The target was clathrin heavy chain from Viridiplantae.

Target sequence: MYKDAMDLQRKDKLYKDAMETAAQSGESDLALELLQFFTDEKKPECFAACLFTCYELIKPDVALELAWMNGMMEYVMPFVIQFVREYSNKVDNLVQEKKDRANAETTAEEEAKAQAAQANMYASLLPPALPAAPGQGIPPDQMAAYQAAQQQQQMYGGY

Starting binder sequence: SRAETEALQAKLEKAATDFWKAYKEKRKKNGDNPKDPEHRKLIDNFLKEMNDLKKQIPKAKLEEL

A model of the two together, with the target as the first chain:
């Protein structure tokens, strides 16, 4: 889907659209394909625009080697310098995301315990005539919460 | 530590700017030849230093926690 759209845009010389399509795809391979195309076509301004449009998908060592082999060093070095200047902030964001994900897991565990307590209360109120067939009276998300609670016990034990 | 992280980050930034300055000076003397061994050496040294510092910075930040 994204590759076909990008290829059509590239062939129609809609280069800004092609860059945005590659960026939306989240696929590093598509971004690199466009970078290579712009170096082959000797379009250094498009090469630079592609670097910044697809900033999150392109590793600076790959971009530097492409520019070096194709004489576009003046167009890659602002990207490389920006990357190294922002690298510590990028690591801070990743560390914070890891903390936020751990906190969200704790909150989801507390919500799952409350949902399991509600399910147990409903099961206590239902007559015993209901069979214990899988999926009846227990939604699949409550079964996942039970499995997550067991997984979390292993995390505490692993310290 | 935070001080260690800031030193590593400053070293990474300096490596990139020093590399670019050195590259331009050698190009002025030697021409713009991508197969020139002196340019290749500068690029290889910078990439190695950049990647080494990129490994050390997350390690130093995790030690802050």
């Amino acid at each position: 889907m994204y590759k076909d759209a990008m290829d059509l845009q590239r062939k129609d010389k809609l280069y800004k659209d092609a860059m945005e399509t590659a960026a939306q795809s989240g696929e590093s391979d598509l971004a690199l394909e466009l970078l290579q195309f712009f170096t082959d076509e000797k379009k250094p301004e498009c090469f630079a625009a592609c670097l910044f449009t697809c900033y999150e998908l392109i590793k600076p060592d790959v971009a530097l080697e492409l520019a070096w082999m194709n004489g576009m060093m003046e167009y890659v070095m602002p990207f490389v310098i920006q990357f190294v200047r922002e690298y510590s902030n990028k690591v801070d964001n990743l560390v914070q995301e890891k903390k936020d994900r751990a906190n969200a897991e704790t909150t989801a565990e507390e919500e799952a315990k409350a949902q399991a307590a509600q399910a147990n209360m409903y099961a206590s109120l239902l007559p015993p005539a209901l069979p214990a067939a899988p999926g009846q009276g227990i939604p699949p998300d409550q079964m996942a919460a039970y499995q997550a609670a067991q997984q979390q016990q292993q995390m505490y034990g692993g310290y | 530590s935070r001080a260690e992280t800031e030193a590593l980050q400053a070293k990474l930034e300096k490596a990139a700017t020093d590399f670019w300055k050195a590259y331009k000076e050698k190009r002025k003397k030697n021409g713009d030849n991508p197969k020139d061994p002196e340019h290749r050496k500068l690029i290889d040294n910078f990439l190695k230093e950049m990647n080494d510092l990129k490994k050390q910075i997350p390690k130093a930040k995790l030690e802050e926690l």

Every structure described here, and every gain, loss or lack of change, was computed rather than measured.

## Variant 1: positions 25 and 46

Mutating the binder from E to A at position 25 (helix 1) and F to Y at position 46 (helix 2) greatly reduced predicted binding, and the starting design remained the baseline. The variant could not be placed reliably on the target. E25 had made no lasting contact, whereas F46 had rested against target L64 and V80. A hydroxyl among those nonpolar side chains was the likelier problem, though it was not tested alone.

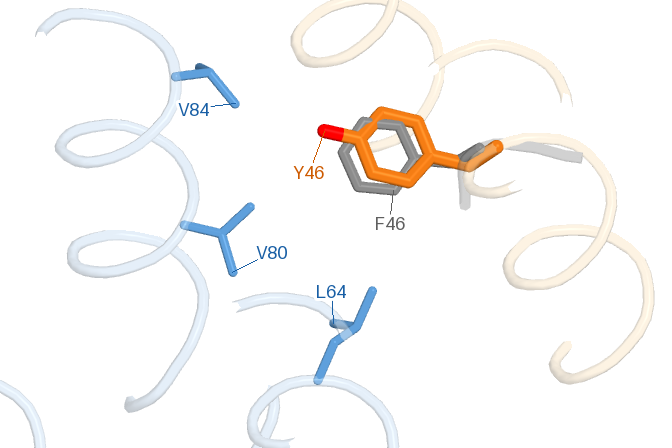
F (gray) to Y (orange) at position 46, overlaid on the earlier pose, with target L64, V80 and V84 in blue. Only one of the repeated predictions is pictured each time, with dashes for its possible hydrogen bonds; the description keeps to bonds found in a majority of the models.

## Variant 2: position 39

With H to R at position 39, in helix 2, predicted binding was stronger, and this became the baseline. The histidine had only grazed target W68, but the arginine packed against it, plausibly because a long cationic side chain can lie across an aromatic ring. The binder's neighboring R40 also gained a salt bridge to target E65.

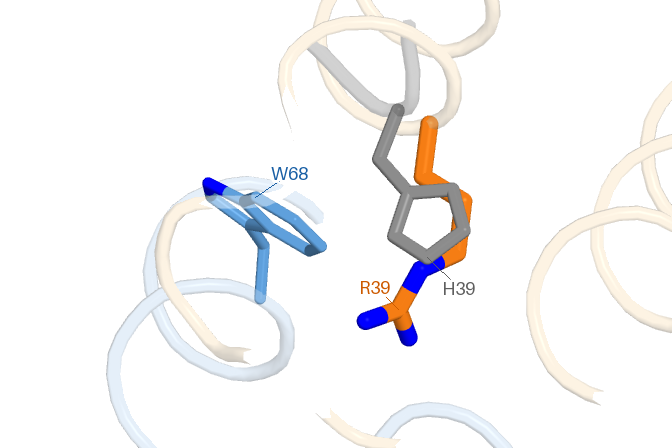
H to R at position 39, beside target W68.

## Variant 3: positions 43 and 51

I to L at position 43 and N to Y at position 51, both in helix 2, left predicted binding essentially unchanged and were not kept. L43 retained the contact with target W68 and added target L64, while binder F19 lost L64, so the packing may simply have been redistributed. N51 had brushed target D61, and the tyrosine found no steady partner.

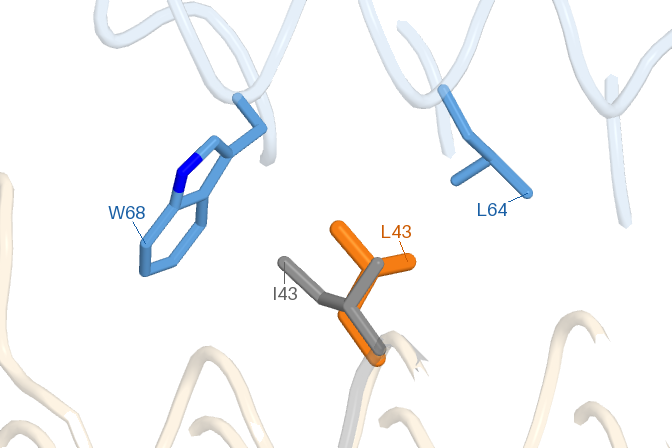
I to L at position 43, with target L64 and W68.

## Variant 4: positions 23, 48 and 54

This variant combined Y to F at position 23 in helix 1 with K to T at position 48 and K to M at position 54 in helix 2. Computed binding stayed about level, so the baseline stood. F23 met target W68 and M73 as the tyrosine had, and position 48 stayed clear of the target. M54 preserved the lysine's packing against target F83 and Y87 and its backbone hydrogen bond to Y87. Elsewhere, binder P58 gained target Y87, A16 lost target V84, and Q9 lost a hydrogen bond to the backbone of target S88.

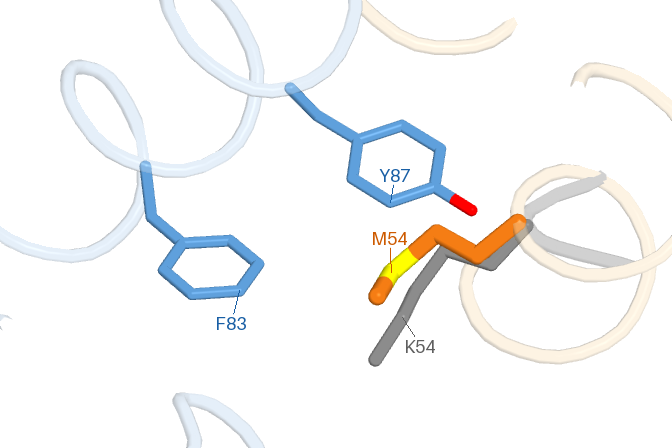
K to M at position 54 near target F83 and Y87, with the old binder overlaid on the new pose.

## Variant 5: positions 39, 44 and 51

Helix 2 received R to G at position 39, D to S at position 44 and N to Y at position 51. The variant was predicted to bind worse and was dropped. Glycine gave up most of the packing against target W68, and neither S44 nor Y51 engaged the target. Binder R40 lost its salt bridge to target E65, and Q9 its hydrogen bonds to the backbone of target R85 and S88. New contacts from binder P34 to target W68 and M69 apparently did not compensate.

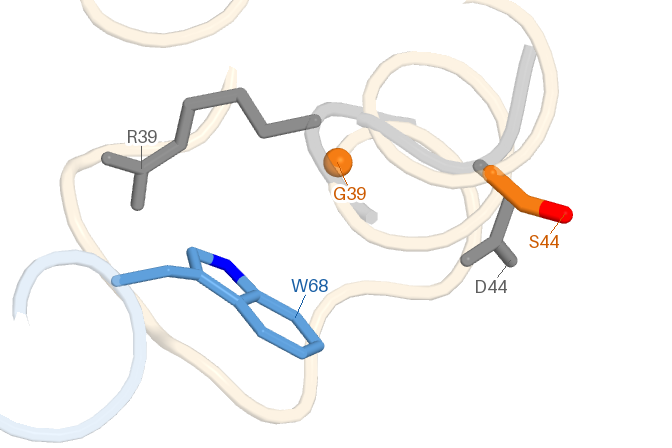
R to G at position 39 and D to S at position 44, with target W68.

## Variant 6: positions 17, 23 and 51

After T to L at position 17 and Y to F at position 23 in helix 1, plus N to Y at position 51 in helix 2, computed binding went down sharply. No dependable complex emerged, and the baseline was retained. The latter two mutations had each appeared in a neutral variant, which cast suspicion on L17 or the combination. T17 had no stable target contact, so the contacts did not explain the loss.

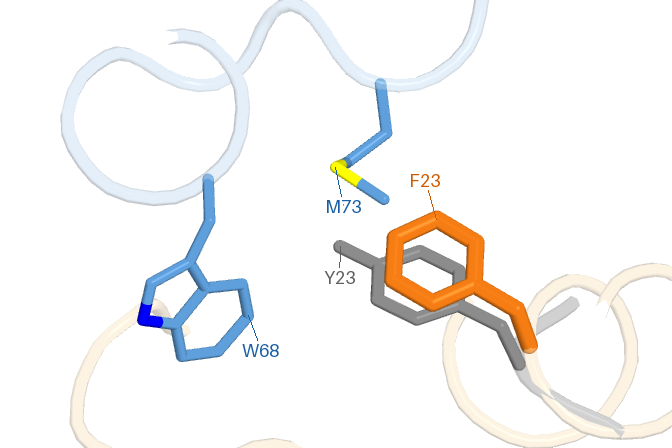
Y to F at position 23, overlaid on the earlier pose, with target W68 and M73.

## Variant 7: positions 13, 23 and 47

E to K at position 13 and Y to L at position 23 (helix 1), with L to R at position 47 (helix 2), were expected to reduce affinity greatly and were discarded. The binding mode became uncertain. In the baseline, E13 had lain against target V84 and R85, Y23 against target W68 and M73, and L47 against target D61 and L64. A positive charge beside R85, a missing aromatic ring or a charge against L64 could each have contributed.

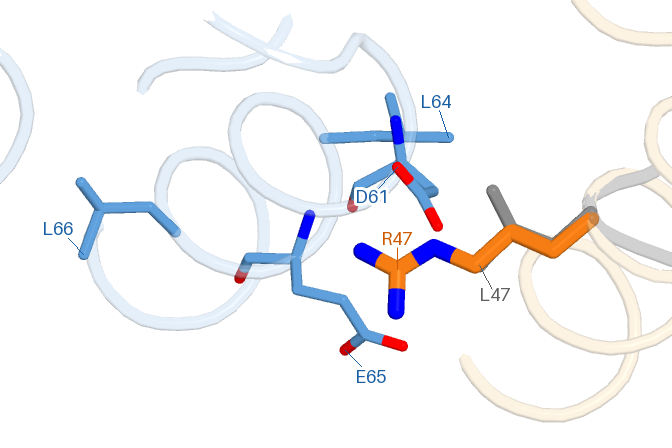
L to R at position 47, overlaid on the earlier pose, with target D61, L64 and E65.

## Variant 8: positions 27 and 54

R to K at position 27 in helix 1 and K to M at position 54 in helix 2 improved predicted binding, and both entered the baseline. K27 kept the salt bridge to target E74, and M54 kept the contacts with target F83 and Y87. Binder I43 gained target L64 as F19 lost it, and E13 and A16 lost target V84. Methionine suits aromatic neighbors, but it had also been in the neutral variant 4, and the contacts offered no clear cause for the gain.

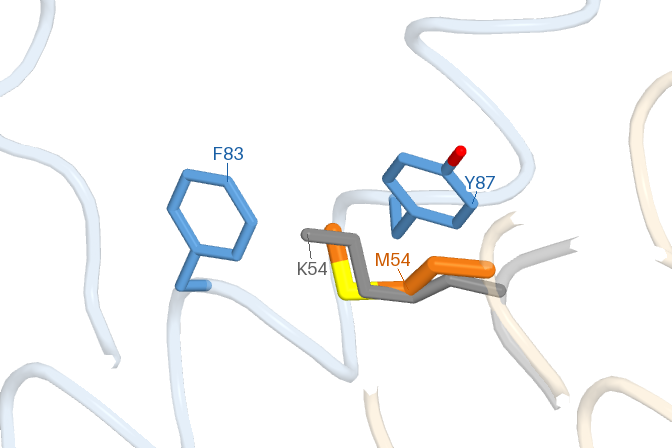
K to M at position 54, beside target F83 and Y87.

## Variant 9: positions 19 and 40

With F to I at position 19 (helix 1) and R to E at position 40 (helix 2), predicted binding was far weaker, and neither was kept. The model gave no trustworthy placement. F19 had covered target M73 and M77, which a shorter, branched residue might not reach. R40 had packed against target W68 and paired with target E65, where a glutamate would probably be repelled.

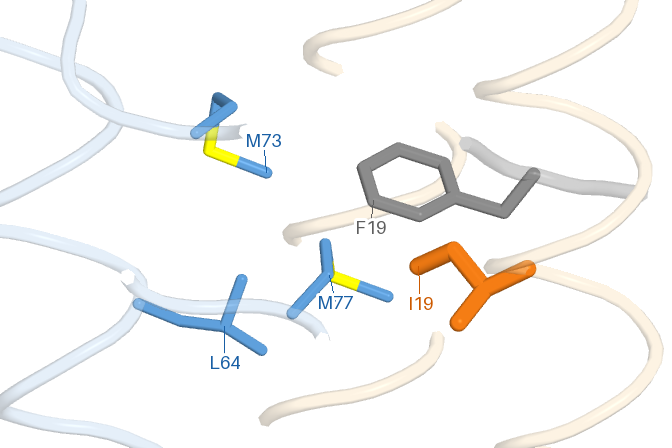
F to I at position 19, with target L64, M73 and M77.

## Variant 10: positions 47, 48 and 58

The next mutations, all in helix 2, were L to I at position 47, K to T at position 48 and P to L at position 58. Computed binding went up, and all were carried forward. I47 held on to target D61 and added target L64, while T48 made no steady contact. P58 had packed against target V91, whereas L58 only skimmed V91 and Y87, although leucine generally favors a helix more than proline does. Binder N51 gained a hydrogen bond to target D61, and I43 traded target L64 for M73. No single mutation could be credited.

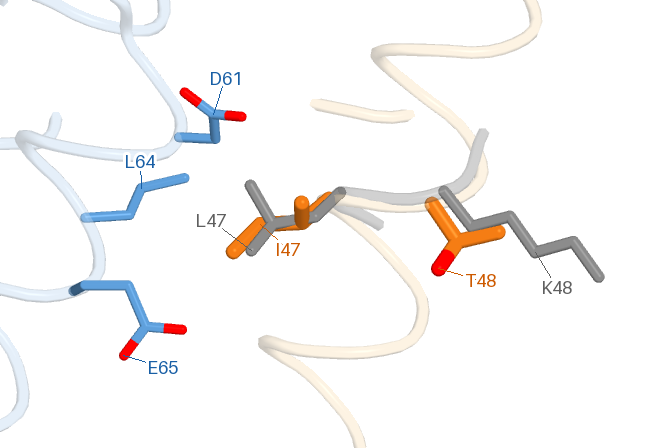
L to I at position 47 and K to T at position 48, with target D61, L64 and E65.

## Variant 11: position 39

On its own, R to G at position 39 in helix 2 reduced predicted binding, so the arginine stayed. Glycine scarcely reached target W68. Binder P34 gained a backbone hydrogen bond to W68, and I43 shifted from target M73 back to L64. Together with variant 2, this suggested that the arginine's packing against the tryptophan mattered in itself.

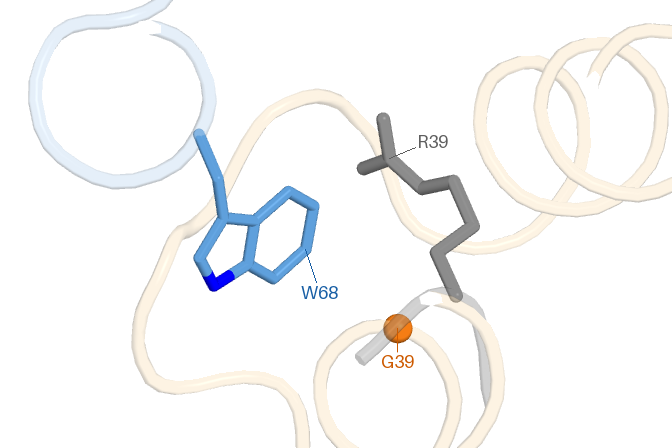
R to G at position 39, next to target W68.

## Variant 12: positions 43, 55 and 65

I to L at position 43 and K to R at position 55 in helix 2, with L to Q at position 65 at the binder's C terminus, were expected to enhance affinity and formed the new baseline. L43 kept target W68 and exchanged target M73 for L64. Position 55, previously unengaged, made a backbone hydrogen bond to target Y156. L65 had packed against target V95, whereas Q65 only brushed target K99, and binder I47 lost target D61. Since L43 had also been in the neutral variant 3, the gain may have depended on the other mutations or the altered background.

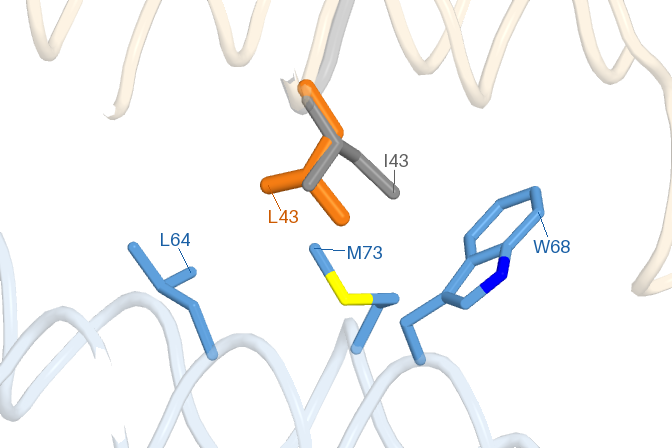
I to L at position 43 near target L64, W68 and M73, with the old binder overlaid on the new pose.

## Variant 13: positions 39, 61 and 62

A variant with R to Q at position 39, K to M at position 61 and L to I at position 62, all in helix 2, was predicted to bind worse and was set aside. Q39 still lay against target W68, though without a charge. M61 kept the packing against target S88, V91 and D92 but lost the hydrogen bond to S88 and the salt bridge to D92. Position 62 gave up only a faint contact with target V95, so the lost positive charges seemed the likelier cause.

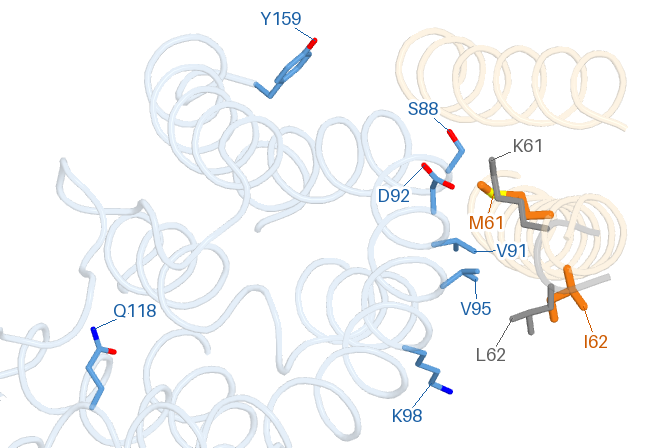
K to M at position 61 and L to I at position 62, with target residues including S88, V91, D92 and V95.

## Variant 14: positions 12, 23 and 35

L to M at position 12 and Y to L at position 23 in helix 1, with K to Y at position 35 in the connecting loop, greatly reduced predicted binding and were not adopted. No convincing bound arrangement was found. L12 had sat against target V84 and Y87, and Y23 against target W68 and M73, while K35 had hardly met W68. Both variants containing L23 had now fallen steeply, consistent with a need for an aromatic ring, although neither isolated it.

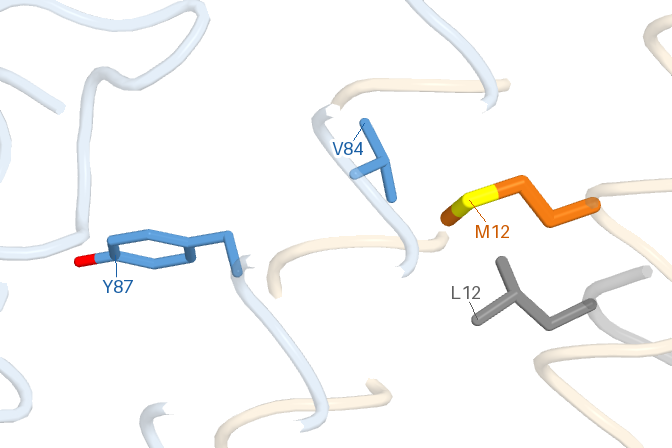
L to M at position 12, with target V84 and Y87.

## Variant 15: positions 12 and 40

When L to G at position 12 (helix 1) was paired with R to H at position 40 (helix 2), predicted binding was much weaker, and the baseline held. The variant's position on the target was unresolved. Glycine removed the side chain that had covered target V84 and Y87 and may have loosened the helix. Histidine, short and mostly neutral, was unlikely to replace the salt bridge from R40 to target E65.

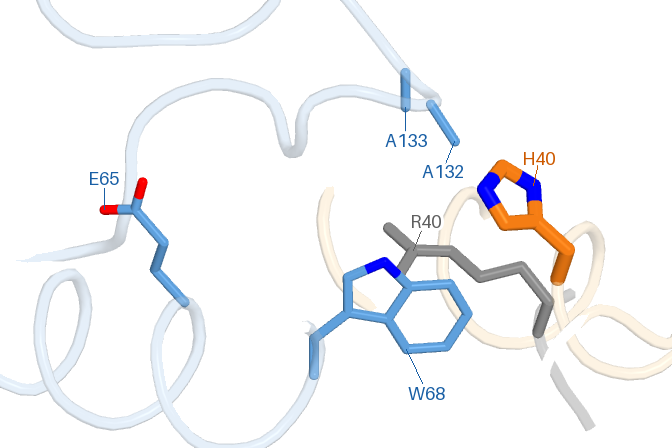
R to H at position 40, with target residues including E65 and W68.

## Variant 16: positions 23 and 35

Y to F at position 23 in helix 1 and K to N at position 35 in the loop made little difference to computed binding and were not retained. F23 preserved the packing against target W68 and M73, and N35 stayed at the fringe of W68, like the lysine. As in variant 4, the tyrosine hydroxyl appeared dispensable.

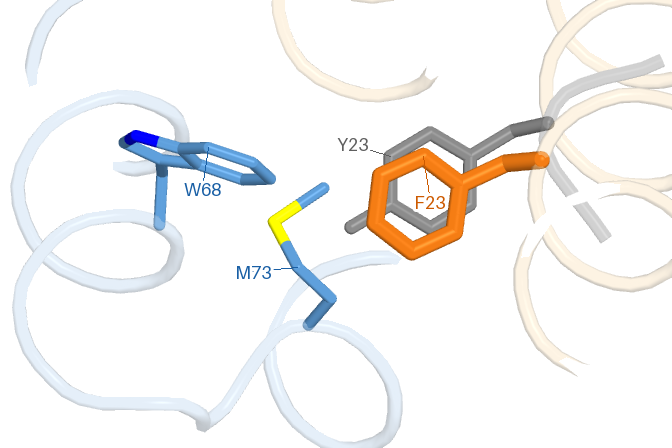
Y to F at position 23, beside target W68 and M73.

## Variant 17: positions 36, 40 and 48

With D to P at position 36 in the loop, and R to I at position 40 and T to G at position 48 in helix 2, computed binding went down, leaving the baseline in place. I40 lost the salt bridge to target E65 and most of the packing against target W68. P36 lost a marginal contact with W68, while binder I47 regained target D61. Position 48 remained unengaged, though glycine there could have destabilized the helix.

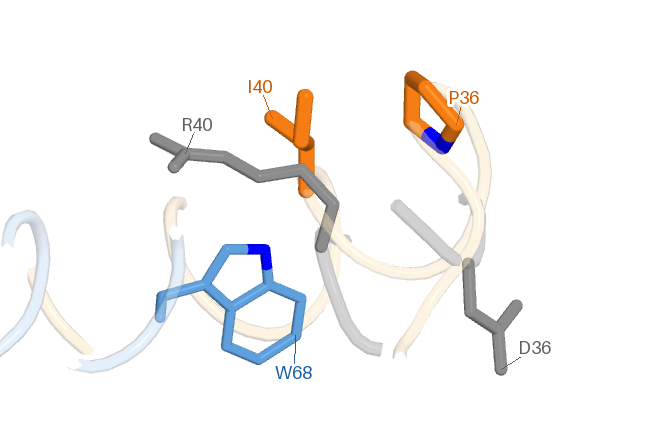
R to I at position 40 and D to P at position 36 near target W68, with the old binder overlaid on the new pose.

## The final design and what the predictions favored

The best design was variant 12, which also carried the mutations of variants 2, 8 and 10 and was predicted to bind far better than the start, in a confidently modelled complex.

Final binder sequence: SRAETEALQAKLEKAATDFWKAYKEKKKKNGDNPKDPERRKLLDNFITEMNDLMRQILKAKLEEQ

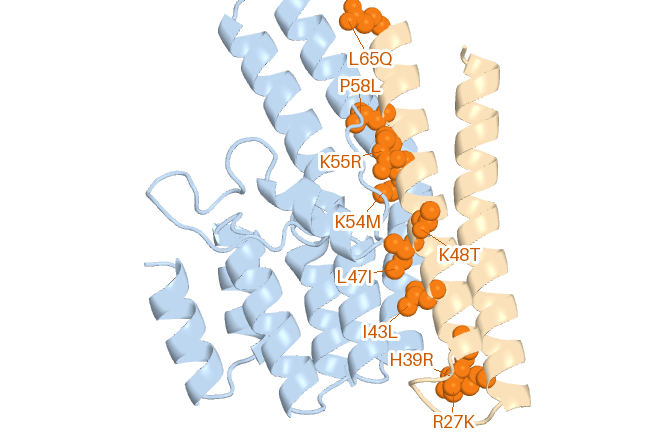
The final complex, with the target pale blue, the binder pale orange and side chains that differ from the start as orange spheres.

The predictions favored a nonpolar face spanning both binder helices. Aromatic F19, W20 and Y23 together covered target W68, M73 and M77. Binder L43, F46 and I47 gathered around target L64, while L12, M50, M54 and I57 covered the patch formed by target F83, V84 and Y87.

Around that face, they favored positive side chains: binder K27 at target E74, R40 at target E65 and W68, K61 at target D92, and R39 against target W68. Only position 39 was tested alone, and there arginine outperformed histidine and glycine. Polar Q9 and N51 added hydrogen bonds to the target's V84 backbone and D61, respectively.

The predictions argued against replacing binder R39 and, on evidence from combined mutations, against removing the positive charge at 40 or 61, losing the rings at 19 or 23, replacing L12, or putting a hydroxyl at 46 or a charge at 47.